A tyrosine, flanked by an isoleucine and a proline, stands out on one strand of the target, a Rieske domain-containing protein. Its side chain offers both a flat aromatic face and a polar tip.

Target sequence: MSDRRCPAAHLDDPTVCGGPVVVTVLDRFNAGADGCEHHGARLLASLDGGRIYPLPDAPPGASIRVFKAAASIRPFCWLDGPRTAPSQLSRAENHTQSGR

The binder is an antibody Fv, with residues numbered sequentially along each chain rather than by an antibody scheme.

Starting heavy and light chains: VH: QVQLVQSGAEVKKPGASVKVSCKASGYTSTFDYVNWMRQAPGQGLEWMGWINTNTGKTTYADKFQGRVTFTLDTSISTAYMELSRLRSDDTAVYYCARKGGAIPDLAYWGQGTLVTVSS VL: DVVMTQSPLSLPVTLGQPASISCRSSQSLVHSNGVTLLHWYLQKPGQSPQLLIYLVSNRASGVPDRFSGSGSGTDFTLKISRVEAEDVGVYYCMQWLGSSITFGQGTKLEIK

Folding the sequences together gives this model.
Amino acid sequence: MSDRRCPAAHLDDPTVCGGPVVVTVLDRFNAGADGCEHHGARLLASLDGGRIYPLPDAPPGASIRVFKAAASIRPFCWLDGPRTAPSQLSRAENHTQSGR
Amino acid sequence: QVQLVQSGAEVKKPGASVKVSCKASGYTSTFDYVNWMRQAPGQGLEWMGWINTNTGKTTYADKFQGRVTFTLDTSISTAYMELSRLRSDDTAVYYCARKGGAIPDLAYWGQGTLVTVSS
Amino acid sequence: DVVMTQSPLSLPVTLGQPASISCRSSQSLVHSNGVTLLHWYLQKPGQSPQLLIYLVSNRASGVPDRFSGSGSGTDFTLKISRVEAEDVGVYYCMQWLGSSITFGQGTKLEIK
Repeated sequence: MSDRRCPAAHLDDPTVCGGPVVVTVLDRFNAGADGCEHHGARLLASLDGGRIYPLPDAPPGASIRVFKAAASIRPFCWLDGPRTAPSQLSRAENHTQSGR
Repeated sequence: QVQLVQSGAEVKKPGASVKVSCKASGYTSTFDYVNWMRQAPGQGLEWMGWINTNTGKTTYADKFQGRVTFTLDTSISTAYMELSRLRSDDTAVYYCARKGGAIPDLAYWGQGTLVTVSS
Repeated sequence: DVVMTQSPLSLPVTLGQPASISCRSSQSLVHSNGVTLLHWYLQKPGQSPQLLIYLVSNRASGVPDRFSGSGSGTDFTLKISRVEAEDVGVYYCMQWLGSSITFGQGTKLEIK
């Protein structure tokens, strides 16, 4: 048994994987990492122009769940500190900022 | 850089089995799939299936279901393909191939293993 | 299963002239996230196949810019702007949408 986390888990992210590796997350230059749904969502949330798709043996809906989860995750969510710029907030938070 | 080195050519009789090895040279710390293909003389590439190197899960193409088995020995970074009940039309070059990164492509290929089945 | 159909299957070409290879899939290769899972391989005489183009249009490392890929949905094209002697071999399109892989029949490019 390997005790290392999926490739999508950032070194400074202290969380454990939320299941098996099931998605591929790519940046706009086709660089990226394979991940569990948990770390895949956190990675996708941290990429500008990121894309995802399921691995060949992923359970149905894996990439859709990751895509939806990432919308509510702040970029680099494991970092402490105030979040004041739109680039530091989740997509969901930015969409609800109609009042600014 | 990752290289895939396959076992040497084999000559088999009909009804026998063959086991081809595919050893990854260099370290791979990432999740991957080992795909197996074959190519009969003068013919195109035919996918046989894959094995997930992290979980051991296999998927076999329908044509080979019941005759092919993929296994791993992770301690020596080696995948195996065993094809049983060989027939003369199983004569082919057998290839292993792996993804180059996160893209679901086949960027790394073994050198091929000729399996000849003759009576 | 997704069927991949290439044309032509045999392609004699004069050195320095362009070449074009068509690949058609029996169903869309576009994943719901917009990524199109279609790749091209070249197998030179006596060699293993090598990745040429990934995700429709992206050249693999070391592939000259005379190679280009295009297409969408079910129809894909590989183009060589000026054929060189080293381009001889069999070209395959390949899909990996979902759990299974299928290849086209191959297109043998030869110099006339």

Every structure and every statement about binding here comes from computation rather than experiment. Each mutant is made from, and compared with, the best design so far, called the template.

## Mutant 1: heavy S29R and A102S

Heavy Ser29 in CDR-H1 becomes arginine, and heavy Ala102 in CDR-H3 becomes serine. The starting design has no reliable placement on the target, so neither has assignable contacts. Under these mutations, predicted affinity hardly moves. The mutant's placement is also uncertain, and the template stays.

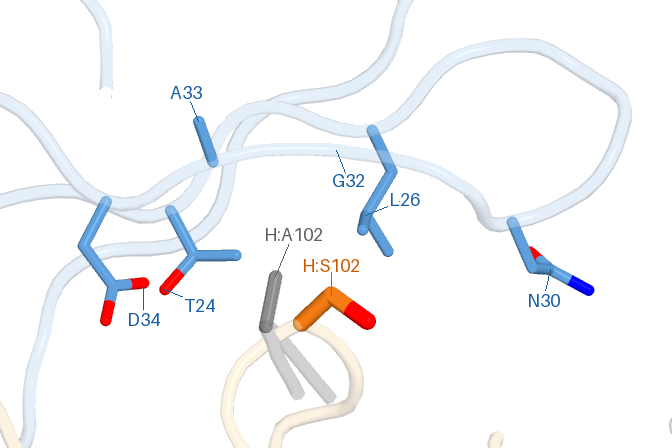
Heavy A102S, with the old side chain in gray, the new one in orange, and target residues including Gly32, Ala33 and Asp34 in blue. These views use one predicted model apiece and draw its polar contacts as dashes; only those that persist from model to model count as bonds in the text.

## Mutant 2: light L37F

Light Leu37 in CDR-L1, also without assignable contacts, becomes phenylalanine. For the binder carrying L37F, the modelled association is favored over the template. A pose emerges in which light Phe37 rests against target Tyr53, suggesting that a flat ring suits this tyrosine better than a branched side chain does. This mutant becomes the template.

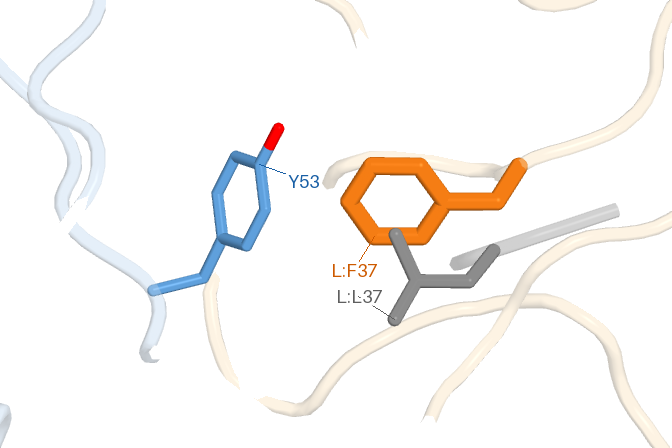
Light L37F with target Tyr53.

## Mutant 3: heavy T30S

Heavy Thr30 in CDR-H1, which only grazes target Arg4, loses a methyl group. Once T30S is made, the predicted interaction is preserved. Serine grazes Arg4 too, so the methyl seems dispensable. Heavy Tyr33 loses its contact with target Leu55 at no evident cost. The template keeps threonine.

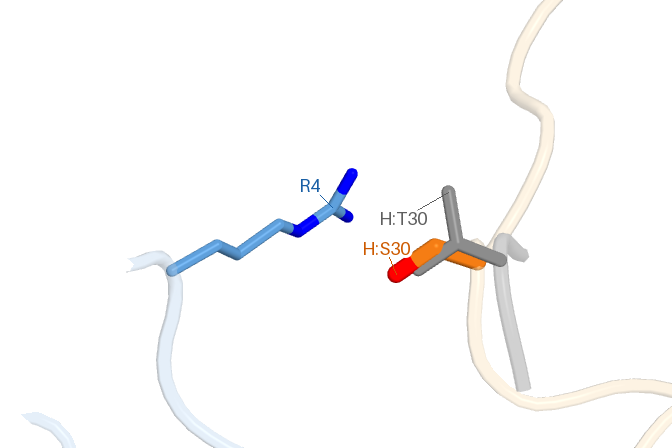
Heavy T30S with target Arg4.

## Mutant 4: light F37Y

Light Phe37, lying against target Tyr53, gains a hydroxyl. Under F37Y, predicted affinity moves sharply downward, and the binder can no longer be placed reliably. The ring's tip may lack the room or the hydrogen-bond partner that a hydroxyl needs. Being aromatic is apparently not enough here.

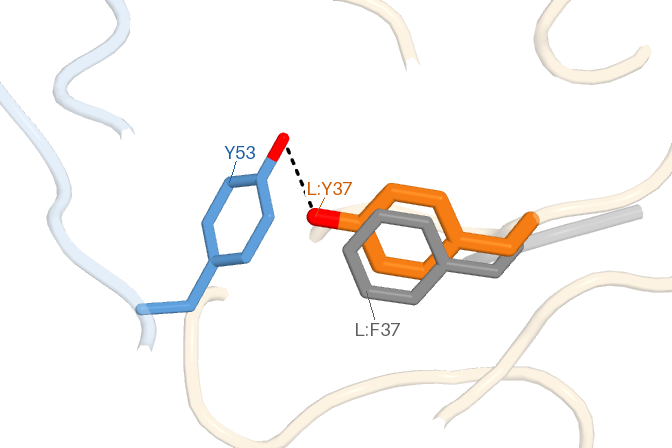
Light F37Y with target Tyr53.

## Mutant 5: heavy T30I and N52Y

Heavy Thr30, at the edge of target Arg4, becomes isoleucine. Heavy Asn52 in CDR-H2, hydrogen-bonded to target Asp57, becomes tyrosine. For this mutant, the modelled association is strongly disfavored relative to the template, with no dependable pose. A bulky ring probably cannot reproduce the short amide's bond, though the isoleucine may share the blame.

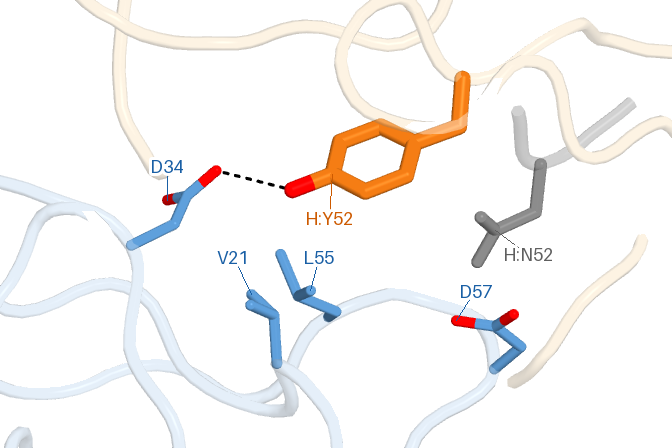
Heavy N52Y with target Val21, Asp34, Leu55 and Asp57.

## Mutant 6: heavy Y33R

Heavy Tyr33 in CDR-H1 lies along the target loop of Leu55, Pro56 and Asp57, and hydrogen-bonds to Asp57. Once it becomes arginine, the predicted interaction is severely undermined and the pose is uncertain. A positive charge near an aspartate looks attractive, but a flexible arginine likely cannot replace a ring that supplies both packing and a well-aimed hydroxyl.

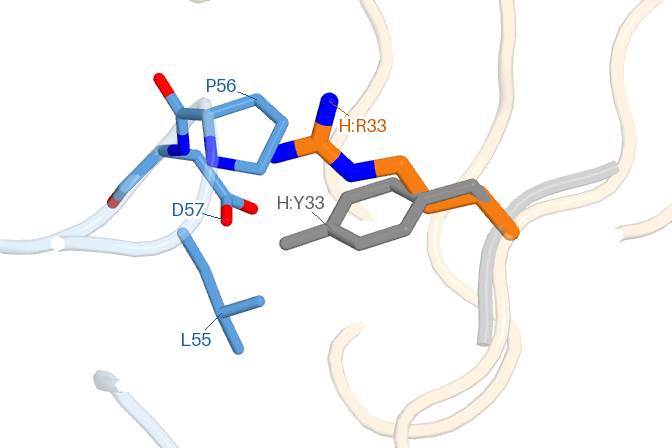
Heavy Y33R laid onto the template's pose, with target Leu55, Pro56 and Asp57.

## Mutant 7: heavy K57R and light F37V

Heavy Lys57 in CDR-H2, which leans on target Asp57, becomes arginine, while light Phe37, against target Tyr53, becomes valine. Under this pair, predicted affinity moves downward, and no clear pose remains. Arginine keeps the charge whereas valine gives up the ring, so lost packing is a plausible cause, but the two effects are not separated.

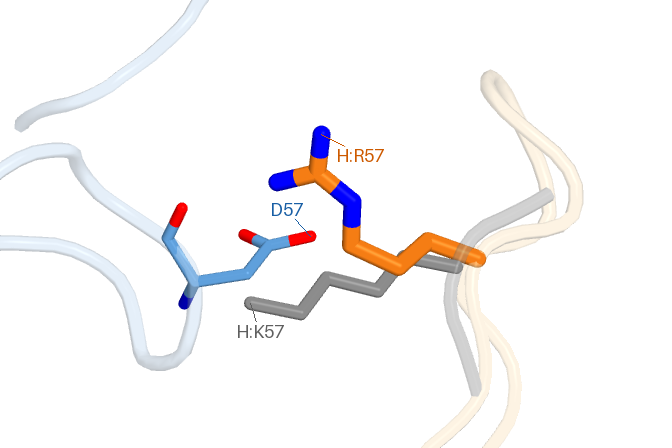
Heavy K57R with target Asp57.

## Mutant 8: heavy Y33R and light V35I

Arginine again replaces heavy Tyr33, the partner of target Leu55, Pro56 and Asp57. Light Val35 in CDR-L1, which touches target Arg51, grows to isoleucine. For the binder carrying both, the computed association is strongly disfavored, and its placement is unresolved. Y33R alone is enough for such a loss, so all we learn about V35I is that it offers no rescue.

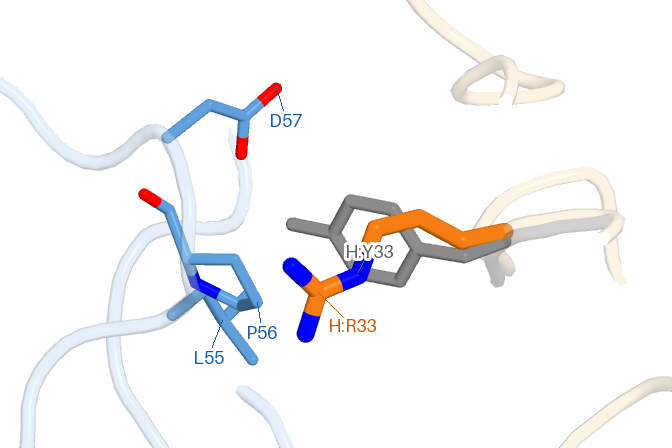
Heavy Y33R superimposed on the template's pose, with target Leu55, Pro56 and Asp57.

## Mutant 9: heavy K99I

Heavy Lys99 in CDR-H3 forms a salt bridge with target Asp34. Once K99I is made, the predicted interaction is greatly weakened, leaving no trustworthy pose. Isoleucine is shorter and uncharged, so it probably leaves the aspartate facing the binder without a partner.

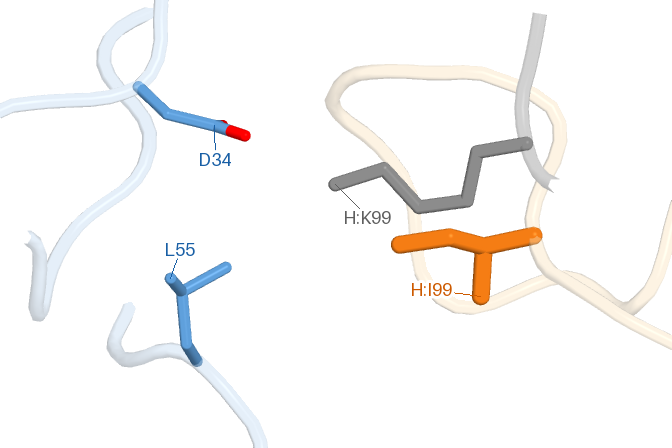
Heavy K99I with target Asp34 and Leu55.

## Mutant 10: light N33Q

Light Asn33 in CDR-L1 hydrogen-bonds to the backbone of target Ile52, and glutamine extends its side chain by one carbon. Under N33Q, predicted affinity stays about level. Gln33 gives up the bond and instead rests on target Arg51 and Ile52, apparently an even trade. The template keeps asparagine.

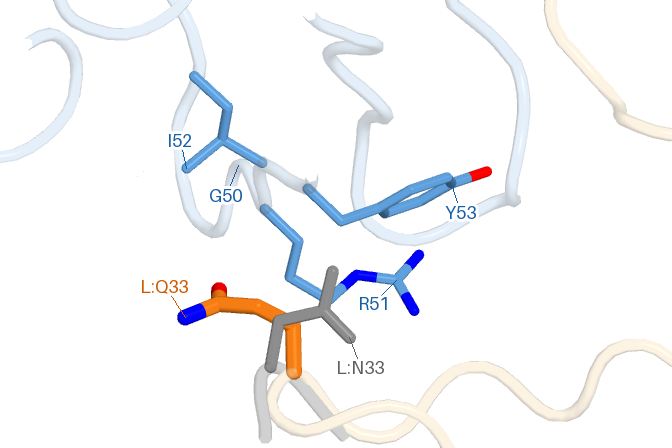
Light N33Q with target Gly50, Arg51, Ile52 and Tyr53.

## Mutant 11: heavy F31L and W50S

Heavy Phe31 in CDR-H1, against target Val21, becomes leucine. Heavy Trp50 in CDR-H2, against target Pro56 and Asp57, becomes serine. For this mutant, the modelled association is heavily disfavored relative to the template, and no pose is convincing. Removing both aromatic side chains likely strips away packing surface, though the share of each is unknown.

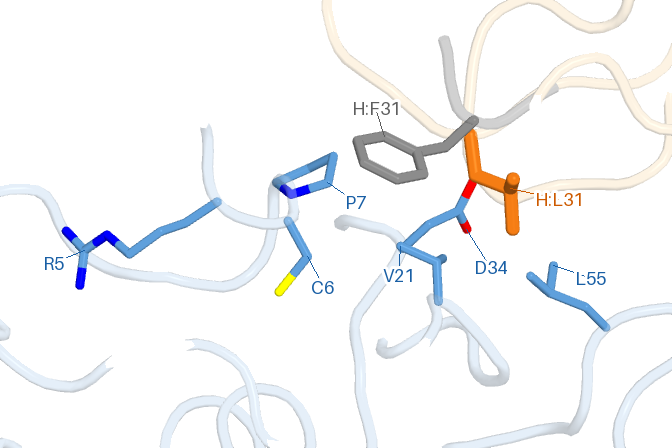
Heavy F31L laid onto the template's pose, with target residues including Pro7, Val21 and Leu55.

## Mutant 12: heavy K99S and A102S

Serine replaces both heavy Lys99, the salt-bridge partner of target Asp34, and heavy Ala102, which sits on target Gly32 and Ala33 and hydrogen-bonds through its backbone to Tyr53. Once both mutations are made, the predicted interaction is severely undermined and the placement becomes unreliable. Loss of the salt bridge would agree with K99I. A102S is not cleared, however, since its earlier neutral showing comes from a paired mutation in a design without a settled pose.

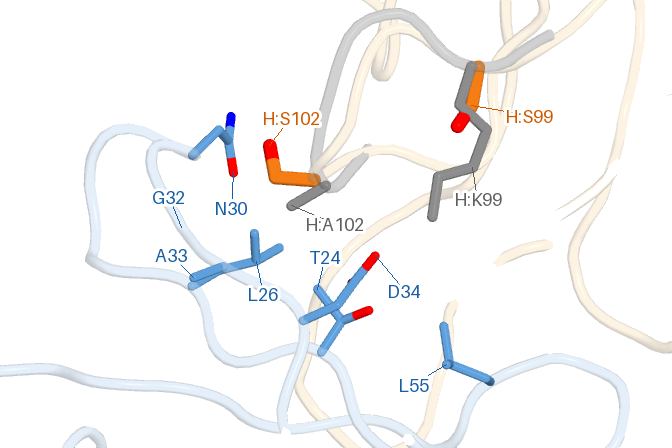
Heavy K99S and A102S laid onto the template's pose, with target residues including Gly32, Ala33 and Asp34.

## Mutant 13: heavy D105Y

Heavy Asp105 in CDR-H3, which has no persistent contact with the target, becomes tyrosine. Under D105Y, predicted affinity moves upward. Tyrosine makes no lasting contact either, and heavy Ile103 loses its packing against target Leu26, so the contacts do not explain the gain. An effect on loop shape or overall charge is possible. D105Y joins light L37F in the template.

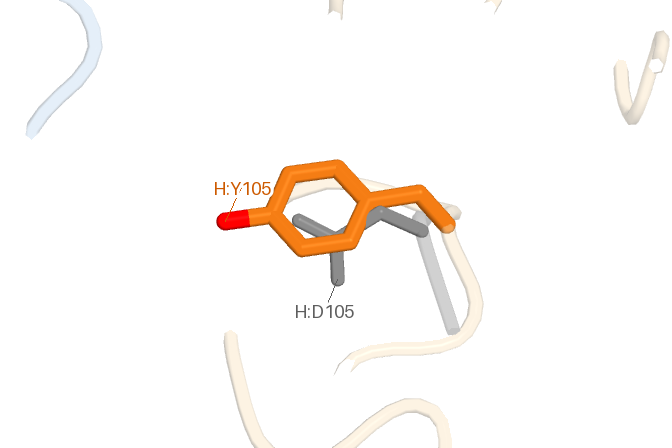
Heavy D105Y, with no target residue close enough to be drawn.

## Mutant 14: heavy T28D and Y33R

Heavy Thr28 in CDR-H1, without a regular target partner, becomes aspartate. Heavy Tyr33, still on target Leu55, Pro56 and Asp57, becomes arginine. For the binder carrying both, the computed association is strongly disfavored, with no secure pose. Neither the new template nor the added acid appears to make up for the missing tyrosine.

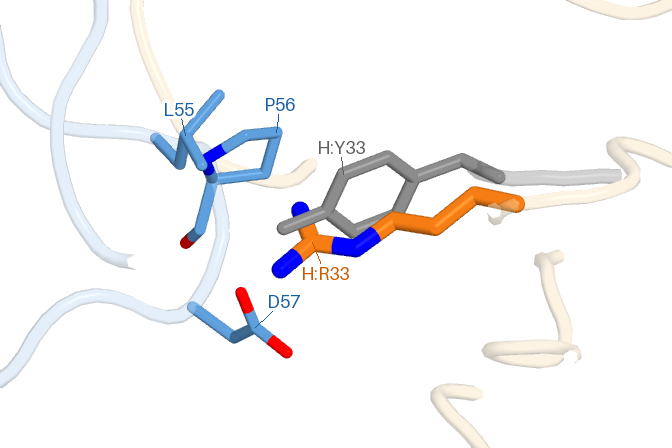
Heavy Y33R overlaid on the template's pose, with target Leu55, Pro56 and Asp57.

## Mutant 15: heavy Y33K

Lysine now replaces heavy Tyr33, which covers the same target loop and bonds to Asp57. Once Y33K is made, the predicted interaction is greatly weakened, and new contacts cannot be assigned. Lysine and arginine fare alike, suggesting that a complementary charge is no substitute for the tyrosine's shape and hydrogen bond.

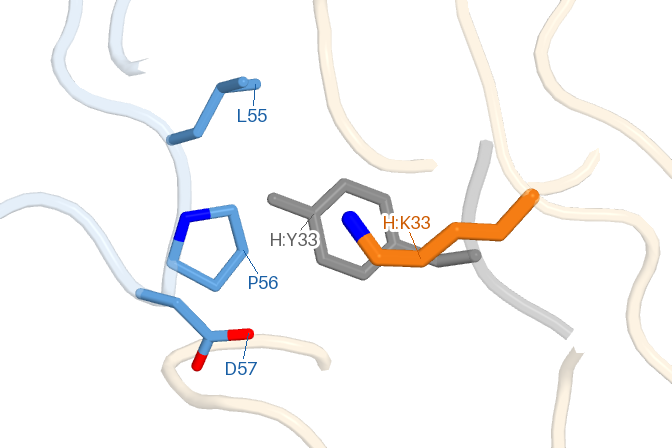
Heavy Y33K with target Leu55, Pro56 and Asp57.

## Mutant 16: heavy F31E

Heavy Phe31, which in this template touches target Pro7 as well as Val21, becomes glutamate. Under F31E, predicted affinity falls steeply, and the binder has no settled position. These nonpolar partners probably offer a carboxylate nothing in return for the water it must shed.

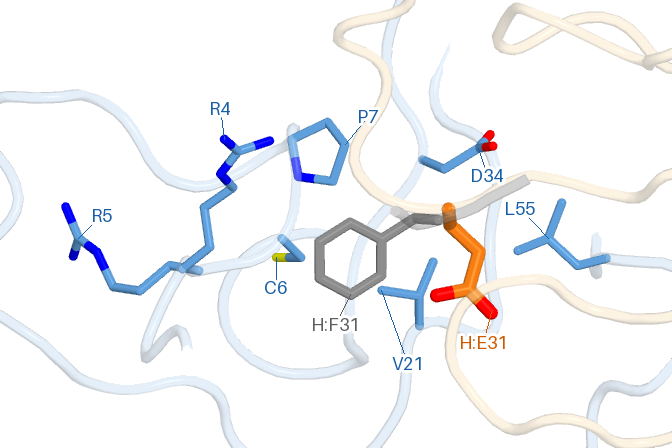
Heavy F31E with target residues including Arg4, Arg5, Pro7 and Val21.

## Mutant 17: light N33S and S99Y

Light Asn33, bonded to the backbone of target Ile52, becomes serine. Light Ser99 in CDR-L3, which just brushes target Pro56, becomes tyrosine. For this mutant, the modelled association is strongly favored over the template, and both mutations are kept. Light Ser33 only skims target Arg51, Ile52 and Tyr53, while light Tyr99 remains in slight contact with Pro56. Such faint contacts do not account for the gain, and neither mutation can be credited alone.

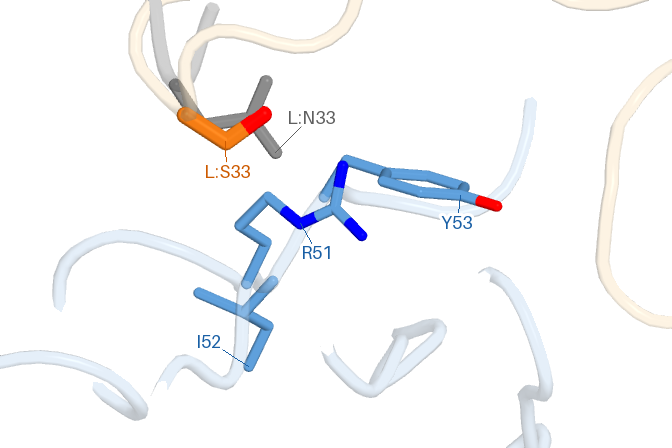
Light N33S with target Arg51, Ile52 and Tyr53.

## The resulting design

The best design overall is mutant 17, which carries heavy D105Y and light N33S, L37F and S99Y. It is predicted to bind far better than the start, with moderate confidence in the modelled interface.

Final heavy and light chains: VH: QVQLVQSGAEVKKPGASVKVSCKASGYTSTFDYVNWMRQAPGQGLEWMGWINTNTGKTTYADKFQGRVTFTLDTSISTAYMELSRLRSDDTAVYYCARKGGAIPYLAYWGQGTLVTVSS VL: DVVMTQSPLSLPVTLGQPASISCRSSQSLVHSSGVTFLHWYLQKPGQSPQLLIYLVSNRASGVPDRFSGSGSGTDFTLKISRVEAEDVGVYYCMQWLGYSITFGQGTKLEIK

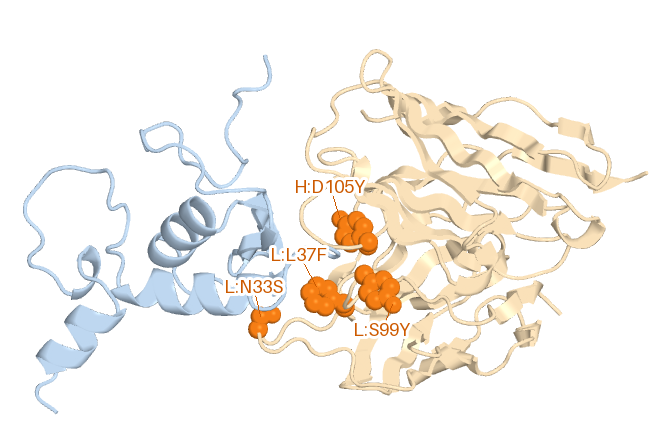
The whole final complex, with the target in pale blue, the binder in pale orange, and side chains that differ from the start as orange spheres.

## What this target wants

Around target Tyr53, the predictions favor a largely nonpolar surround of light Phe37, His31 and Val35 and heavy Pro104, plus a backbone hydrogen bond from heavy Ala102. At light 37, phenylalanine is preferred to leucine and tyrosine, and probably to valine.

At target Pro56 and Asp57, they favor aromatic surfaces and neutral hydrogen-bond donors. Heavy Tyr33 and Trp50 and light Trp96 supply the rings, heavy Tyr33 and Asn52 bond to the aspartate, and heavy Lys57 lies alongside it. Target Asp34 is best served by the positive charge of heavy Lys99, and target Pro7 and Val21 by the hydrophobic ring of heavy Phe31. In the final model, heavy Ile103 again rests on target Leu26.

The predictions argue against basic side chains at heavy 33, an acid at heavy 31, loss of the charge at heavy 99 and a hydroxyl on the ring at light 37. Paired mutations also caution, less directly, against shrinking heavy Trp50 or enlarging heavy Asn52. There is more freedom at the margins, where the predictions favor tyrosine at heavy 105 and the pairing of light Ser33 with Tyr99, for reasons the contacts leave open.